The target was the DUF370 domain-containing protein from Bacillaceae.

Target sequence: MYVHVGDDVMIRSSEIIAILDKQTILDSEGMQEMLQRRKSESVNISNGIFKSLVITPTRMYLSPIAIATLKKKALNGVPING

Starting binder sequence: SKKLIALHFELPDIGGPPINMVVFVFSEKQAKEVRKGIKKLSKEAKKKKEGLAPKIVDFLLPFRAKQDMIDALLNQ

Predicted complex (target, then binder):
Amino acid sequence: MYVHVGDDVMIRSSEIIAILDKQTILDSEGMQEMLQRRKSESVNISNGIFKSLVITPTRMYLSPIAIATLKKKALNGVPING
Amino acid sequence: SKKLIALHFELPDIGGPPINMVVFVFSEKQAKEVRKGIKKLSKEAKKKKEGLAPKIVDFLLPFRAKQDMIDALLNQ
């Protein structure tokens, strides 16, 4: 089952390890250091404004979609209507 | 076929914003292990007065990487 994480990018819901809210990322020096260390594994699909970080074993996605929305998509497998 | 389970965490963090995250696991056994591990990390970070968020990520990556490898082998 696939989840739209932004732009034209779809990933398998089973590949998602965790989704972090942007405030957890932006206001944490430790998390910023982690993102810099793994920069080659990150994909910015937020068009400049992201709301969440989607973590998989191979890549991290800077997604414009909020954590609650991605959770619903991942669990239901059906696009959210509203 | 495995069943995806979502665990929602809102945790206080010293020197930073509250942690707001969702973690995905494939079984109740894994859910129990993740909750136990995060609880332990939270207690240690509070005692040492250290940031919690990156410690949680470092814990989760190897935990799930093993499961993804097993799934890949089973799908061959």

All structures and binding changes described here were predicted computationally, not observed in experiments.

## Step 1

The binder received Phe26His, Gly51Tyr and Asp71Glu. Loop residue Phe26 had touched target Ser14, while Gly51 and Asp71 had no stable contacts. Computed binding went up, and this variant became the parent, the design on which further substitutions were made. His26 hydrogen-bonded to the backbone of target Ser14, and Tyr51 to target Glu29 while lying against Gly30; Glu71 made no lasting contact. Either loop substitution could explain the gain.

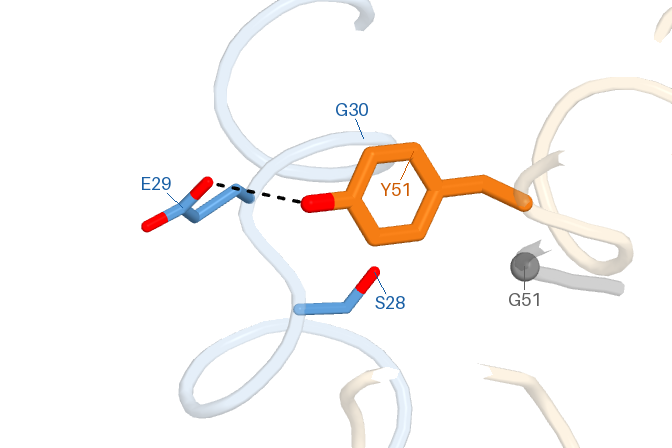
Gly51Tyr, with the old residue in gray, the new one in orange and target Ser28, Glu29 and Gly30 in blue. These views use one predicted model apiece and draw its polar contacts as dashes; only those that persist from model to model count as bonds in the text.

## Step 2

Arg64Ala replaced a second-helix residue that had hydrogen-bonded to the target backbone at Ser14 and Ile16 and rested on target Ile17. It was predicted to weaken binding. Alanine kept none of these contacts, probably being too short to reach.

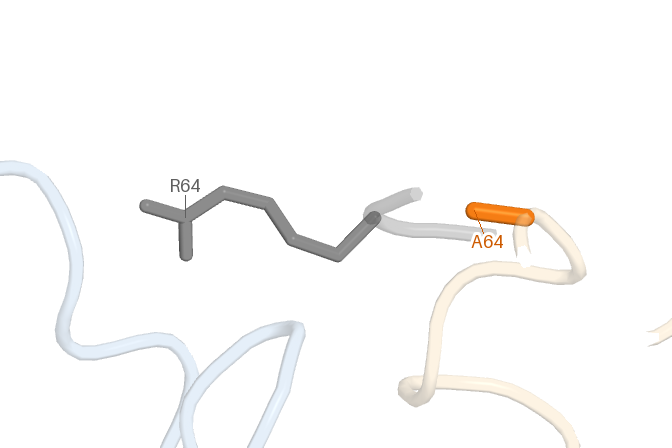
Arg64Ala, with the old binder superimposed on the new pose.

## Step 3

Pro17Ile altered the binder's second strand, where proline had contacted target Gln23, Thr24, Asp27 and Ser28. The substitution was predicted to be helpful and was kept. Isoleucine touched only target Thr24 and Ser28, and binder Tyr51 lost its hydrogen bond, so the contacts did not explain the gain.

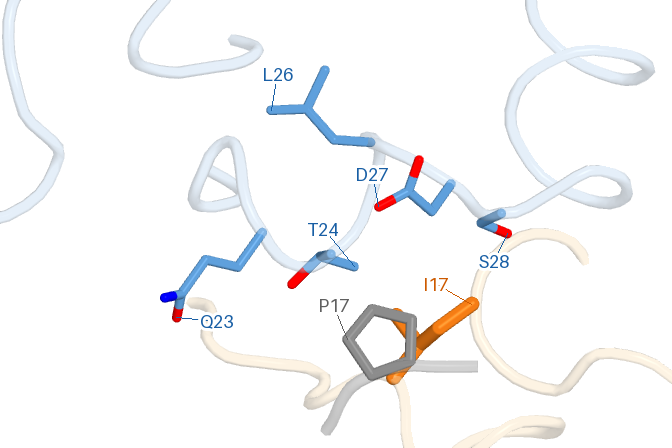
Pro17Ile beside target Gln23, Thr24, Asp27 and Ser28.

## Step 4

Pro18Gln, Val22Lys and His26Leu were combined. Pro18 had made a backbone hydrogen bond to target Thr24, Val22 had packed against target Ile67 and Lys71, and His26 had grazed target Ser14. Computed binding went down sharply. Lys22 placed a positive charge near target Lys71, Gln18 only brushed Thr24, and Leu26 lost contact. Charge repulsion was a plausible cause, though not isolated.

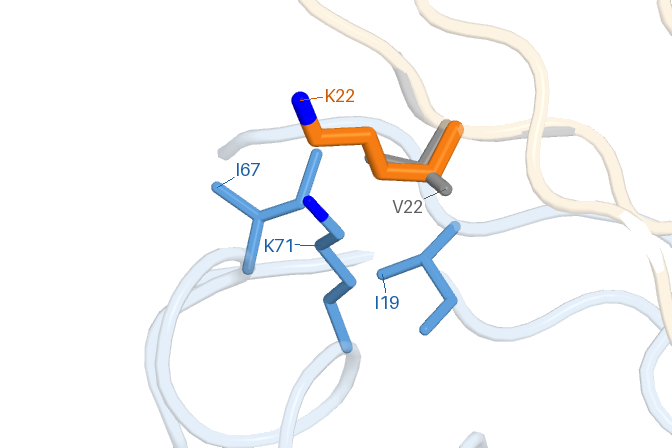
Val22Lys with target Ile19, Ile67 and Lys71.

## Step 5

This step introduced Ile19Gln, Phe24Trp and Arg64Leu. Binder Ile19 had touched target Thr24; Phe24 had sat among target Ile16, Ile19, Ala74 and Leu75; and Arg64 had engaged target Ser14, Ile16 and Ile17. The set was predicted to be very harmful. No reliable bound structure emerged, so the loss could not be traced to particular contacts.

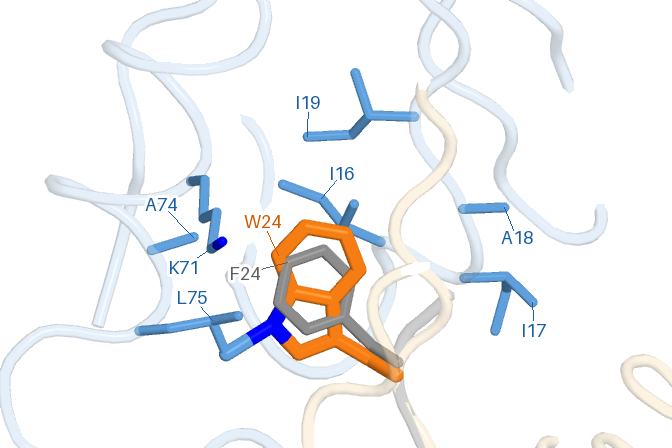
Phe24Trp among target Ile16, Ile19, Ala74 and Leu75.

## Step 6

Met21Ala shortened a strand side chain that had rested on target Leu20. Computed binding went down. Alanine still touched that leucine but presumably buried less of its hydrophobic surface, and binder Ile17 lost contact with target Thr24.

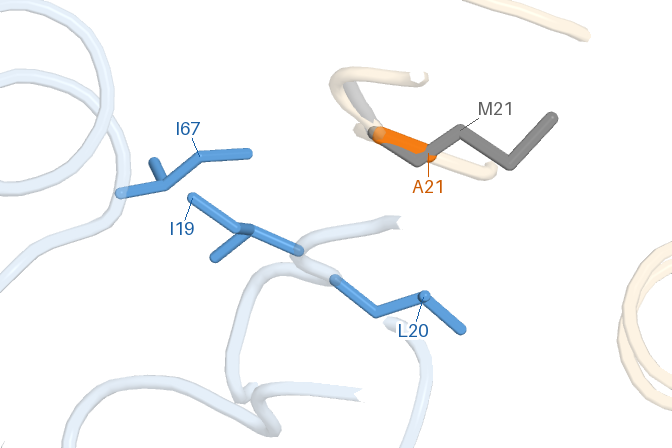
Met21Ala near target Ile19, Leu20 and Ile67.

## Step 7

Ile19Asn changed a strand residue lying against target Thr24. The prediction was weaker binding. Asparagine kept that contact, but binder Pro18 lost its hydrogen bond and binder Ile17 shifted to target Asp27. A branched, strand-favoring isoleucine may have held this segment in place better.

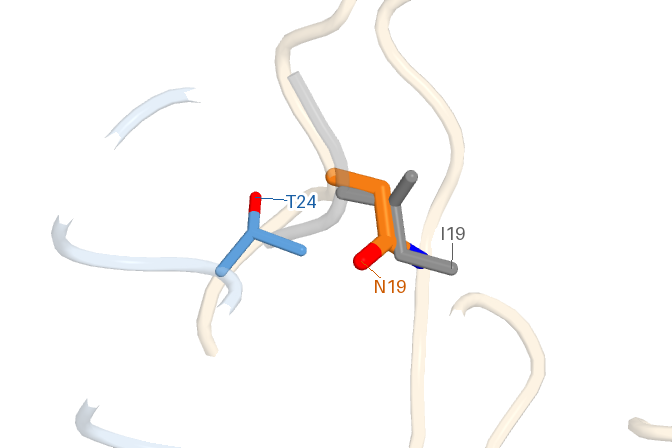
Ile19Asn next to target Thr24.

## Step 8

Pro62Ala and Arg64Gln both fell in the second helix. Pro62 had no stable target contact, whereas Arg64 had met target Ile17 and the backbone of Ser14 and Ile16. The pair was predicted to strengthen binding and was carried forward. Gln64 gave up the hydrogen bonds but, unlike alanine, still reached target Ile17. Ala62 stayed off the interface, although removing a proline may have steadied the helix. The two effects were not separated.

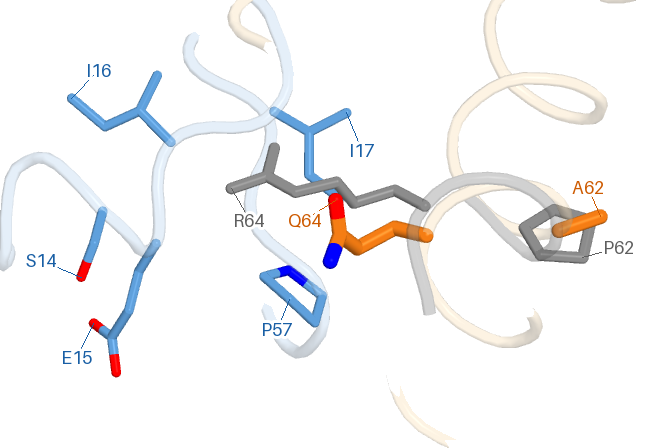
Arg64Gln and Pro62Ala with target Ser14, Ile16, Ile17 and Pro57.

## Step 9

Phe24Leu, Tyr51His and Val57Thr came together. Phe24 had occupied its hydrophobic site, Tyr51 had covered target Glu29 and Gly30, and helical Val57 had met target Met34 and Ile55. The combination was predicted to be harmful. Leu24 kept its backbone bond but packed only against target Ile16, His51 touched only Gly30, and Thr57 made glancing contacts. Poorer packing at any of the three could have contributed.

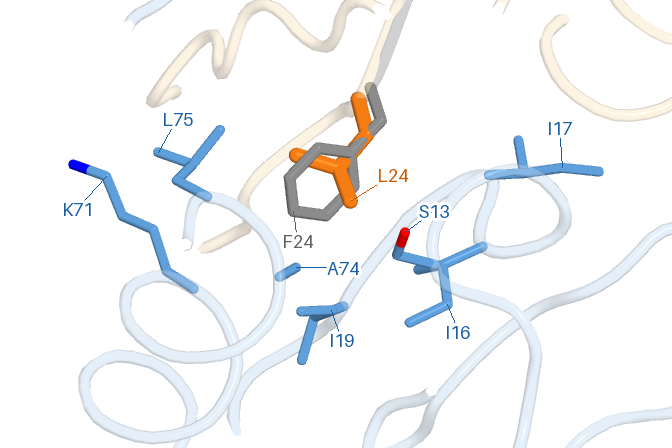
Phe24Leu with target Ile16, Ile19, Ala74 and Leu75.

## Step 10

The substitutions were Asn20Lys, His26Gln and Val57Ala. Asn20 had made backbone hydrogen bonds with target Asp21 and Thr24, His26 had touched target Ser14, and Val57 had met target Met34 and Ile55. Computed binding went down steeply. Lys20 preserved the bonds, but Gln26 and Ala57 scarcely reached their partners, and binder Ile17 lost its contacts. Reduced packing seemed the likeliest explanation.

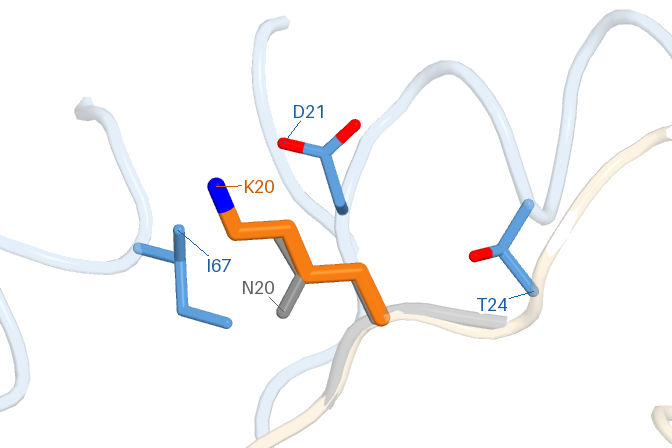
Asn20Lys beside target Asp21, Thr24 and Ile67.

## Step 11

Ile17Gly, Val22Asp and Ala53Leu replaced residues that had touched, respectively, target Thr24 and Ser28, Ile67 and Lys71, and Met31. They were predicted to weaken binding greatly. Gly17 gained a backbone bond with target Asp27, Asp22 formed a salt bridge with target Lys71, and Leu53 reached target Leu20, but binder Pro18, Pro54 and Leu61 lost contacts. Those losses, or the cost of a charge beside target Ile67, may have outweighed the new bonds.

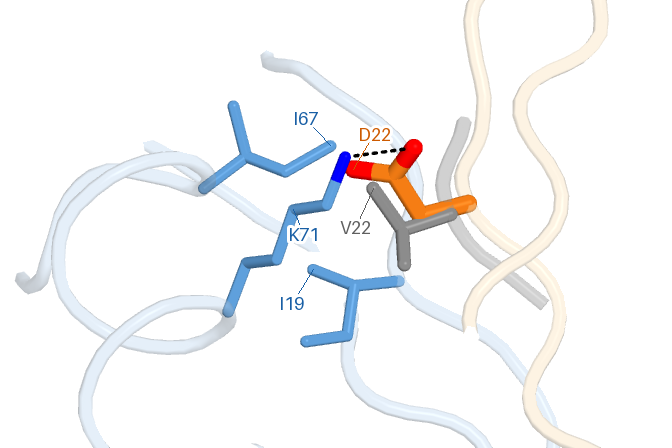
Val22Asp with target Ile19, Ile67 and Lys71.

## Step 12

Two reversions, Ile17Pro and Gln64Arg, accompanied Ala53Leu. Binder Ile17 had contacted target Thr24 and Ser28, Gln64 target Ile17, and Ala53 target Met31. Computed binding went down by a wide margin. Pro17 lay against target Gln23 and Asp27, and Arg64 regained its hydrogen bonds. Leu53 touched target Thr24 and Met31, while binder Pro54 again lost Met31. This suggested crowding by leucine, though the reversions may also have mattered.

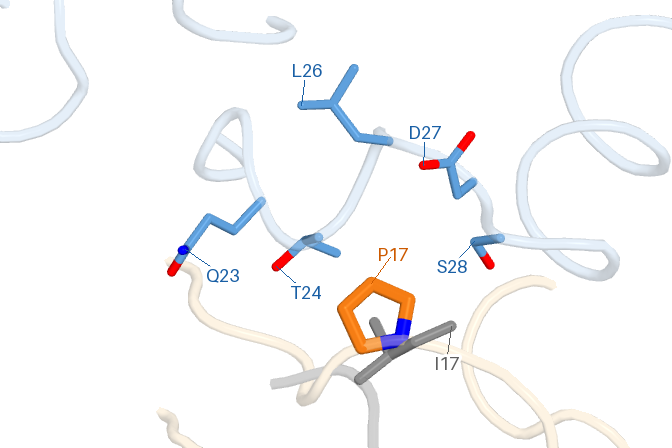
Ile17Pro near target Gln23, Thr24, Asp27 and Ser28.

## Step 13

His26Lys, Val57Leu and Asp58Glu were applied. His26 had touched target Ser14, Val57 had met target Met34 and Ile55, and Asp58 had formed salt bridges with target Arg37 and Arg38. A large weakening of binding was predicted. Lys26 and Leu57 kept the same partners, but Glu58 bridged only to Arg37, and binder Ile17 and Pro18 lost contacts with target Thr24. Added bulk on the helix may have shifted the binder.

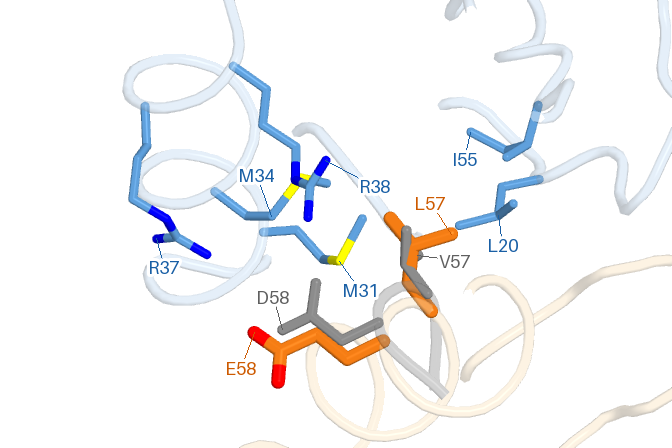
Val57Leu and Asp58Glu with target Met34, Arg37, Arg38 and Ile55.

## Step 14

Ile17Met was paired with Leu60Lys. Binder Ile17 had rested on target Thr24 and Ser28, and helical Leu60 had grazed target Ile17 and Ala18. Together they were predicted to be strongly harmful. Met17 moved to target Asp27, Lys60 lay against target Ile17, and binder Pro18, Phe24 and Pro54 lost contacts. Either a displaced strand or a charge on a hydrophobic surface could have been responsible.

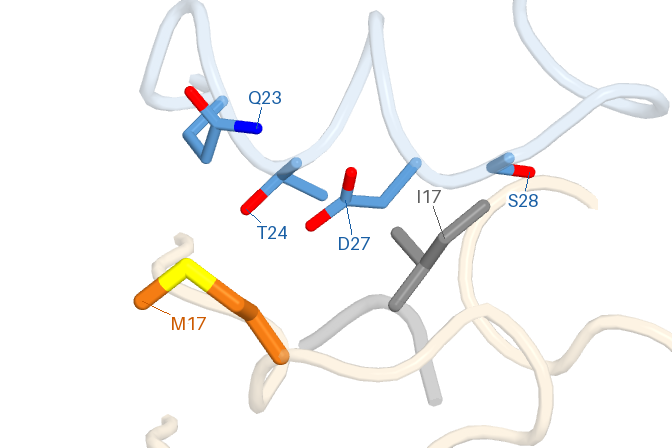
Ile17Met beside target Gln23, Thr24, Asp27 and Ser28.

## Step 15

Asp58Glu alone lengthened the acidic side chain that had paired with target Arg37 and Arg38. It was predicted to be harmless, and the parent was retained. Glutamate kept both salt bridges, suggesting that either acid suited this site and that this substitution alone did not explain step 13.

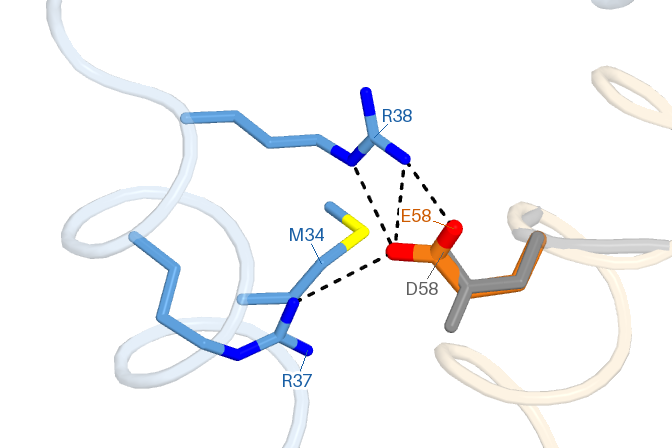
Asp58Glu with target Met34, Arg37 and Arg38.

## Step 16

Val57Tyr put an aromatic ring where valine had met target Met34 and Ile55. Computed binding went down markedly. Tyrosine additionally reached target Arg38 and Met60, but binder Pro54 lost target Met34 and binder Ile17 lost its contacts. The ring probably wedged other parts of the interface apart.

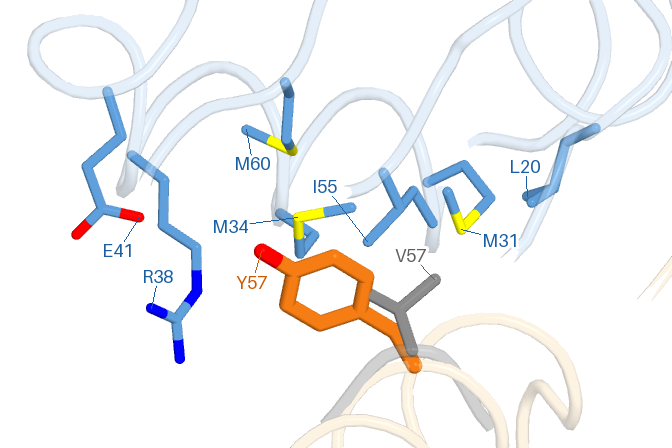
Val57Tyr among target Met34, Arg38, Ile55 and Met60.

## Step 17

Val22Ile joined His26Lys and Asp58Glu. The old side chains had contacted, respectively, target Ile67 and Lys71, Ser14, and Arg37 and Arg38. Computed binding stayed about level, and the variant was not adopted. Ile22 and Glu58 preserved their contacts, while Lys26 only brushed target Ser14. Comparison with step 13 pointed to Val57Leu as the problem there, unless Ile22 had masked a loss here.

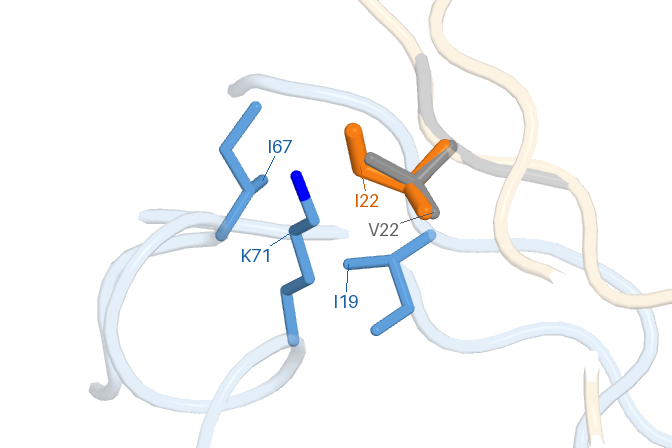
Val22Ile near target Ile19, Ile67 and Lys71.

## Step 18

Tyr51Lys was combined with Asp58Glu. Tyr51 had covered target Glu29 and Gly30, and Asp58 had bridged to target Arg37 and Arg38. The pair was predicted to weaken binding severely. Lys51 instead hydrogen-bonded to the backbone of target Asp27, Glu58 formed no salt bridge, and binder Ile17 and Pro18 lost contacts. Since Asp58Glu alone had been tolerated, replacing the tyrosine was the likelier cause.

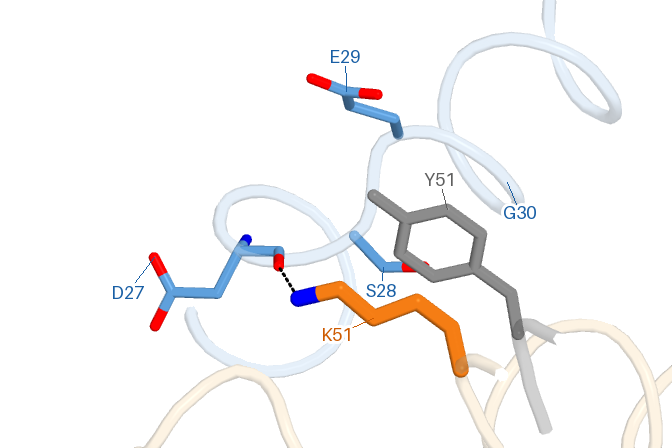
Tyr51Lys with target Asp27, Ser28, Glu29 and Gly30.

## Step 19

Ile19Arg introduced a long, charged side chain where isoleucine had touched target Thr24. Computed binding went down substantially. Arginine formed a salt bridge with target Asp27 and a hydrogen bond to the backbone of target Gln23, but binder Leu4 lost target Leu75 and binder Ile17 lost its contacts. As with asparagine, removing isoleucine appeared to unsettle the neighboring strand segment.

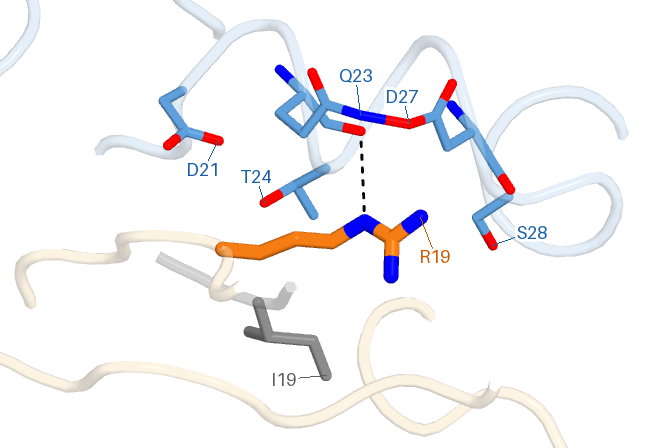
Ile19Arg beside target Gln23, Thr24 and Asp27.

## Final design and interface preferences

The best design came from step 8. It carried Pro17Ile, Phe26His, Gly51Tyr, Pro62Ala, Arg64Gln and Asp71Glu, and was predicted to bind far better than the starting binder.

Final sequence: SKKLIALHFELPDIGGIPINMVVFVHSEKQAKEVRKGIKKLSKEAKKKKEYLAPKIVDFLLAFQAKQDMIEALLNQ

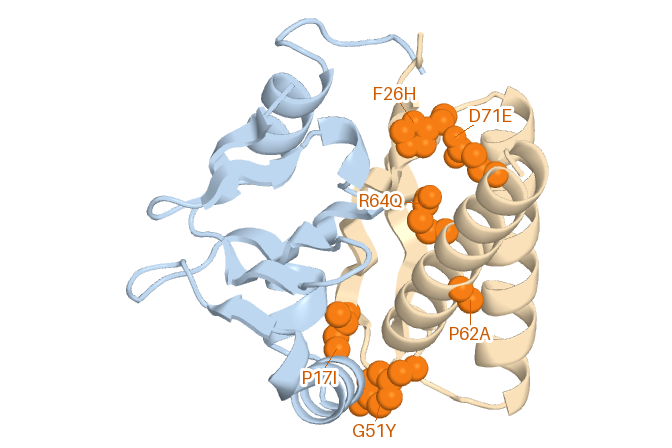
The final complex, with the target in pale blue, the binder in pale orange and side chains that differ from the start as orange spheres.

The predictions favored a binder strand whose positions 20, 22 and 24 paired with the backbone of target Asp21, Ile19 and Ile17. Its preferred packing side chains were hydrophobic: isoleucines at 17 and 19 over target Thr24, methionine at 21 on target Leu20, and valine or isoleucine at 22 beside target Ile67. Phenylalanine at 24 spanned target Ile16, Ile19, Ala74 and Leu75, although it was never varied alone.

Elsewhere, they favored tyrosine at 51 over target Glu29 and Gly30, compact Ala53 and Pro54 against target Met31, valine at 57 against target Met34 and Ile55, and an acid at 58 facing target Arg37 and Arg38. Position 64 appeared to need enough length to reach target Ile17.

The predictions argued against polar residues at binder position 19, alanine at 21 or 64, and a large ring at 57. Less directly, combined substitutions disfavored either charge at 22, lysine at 51, leucine at 53 and the other replacements tried at 57. New salt bridges did not rescue variants that lost packing elsewhere.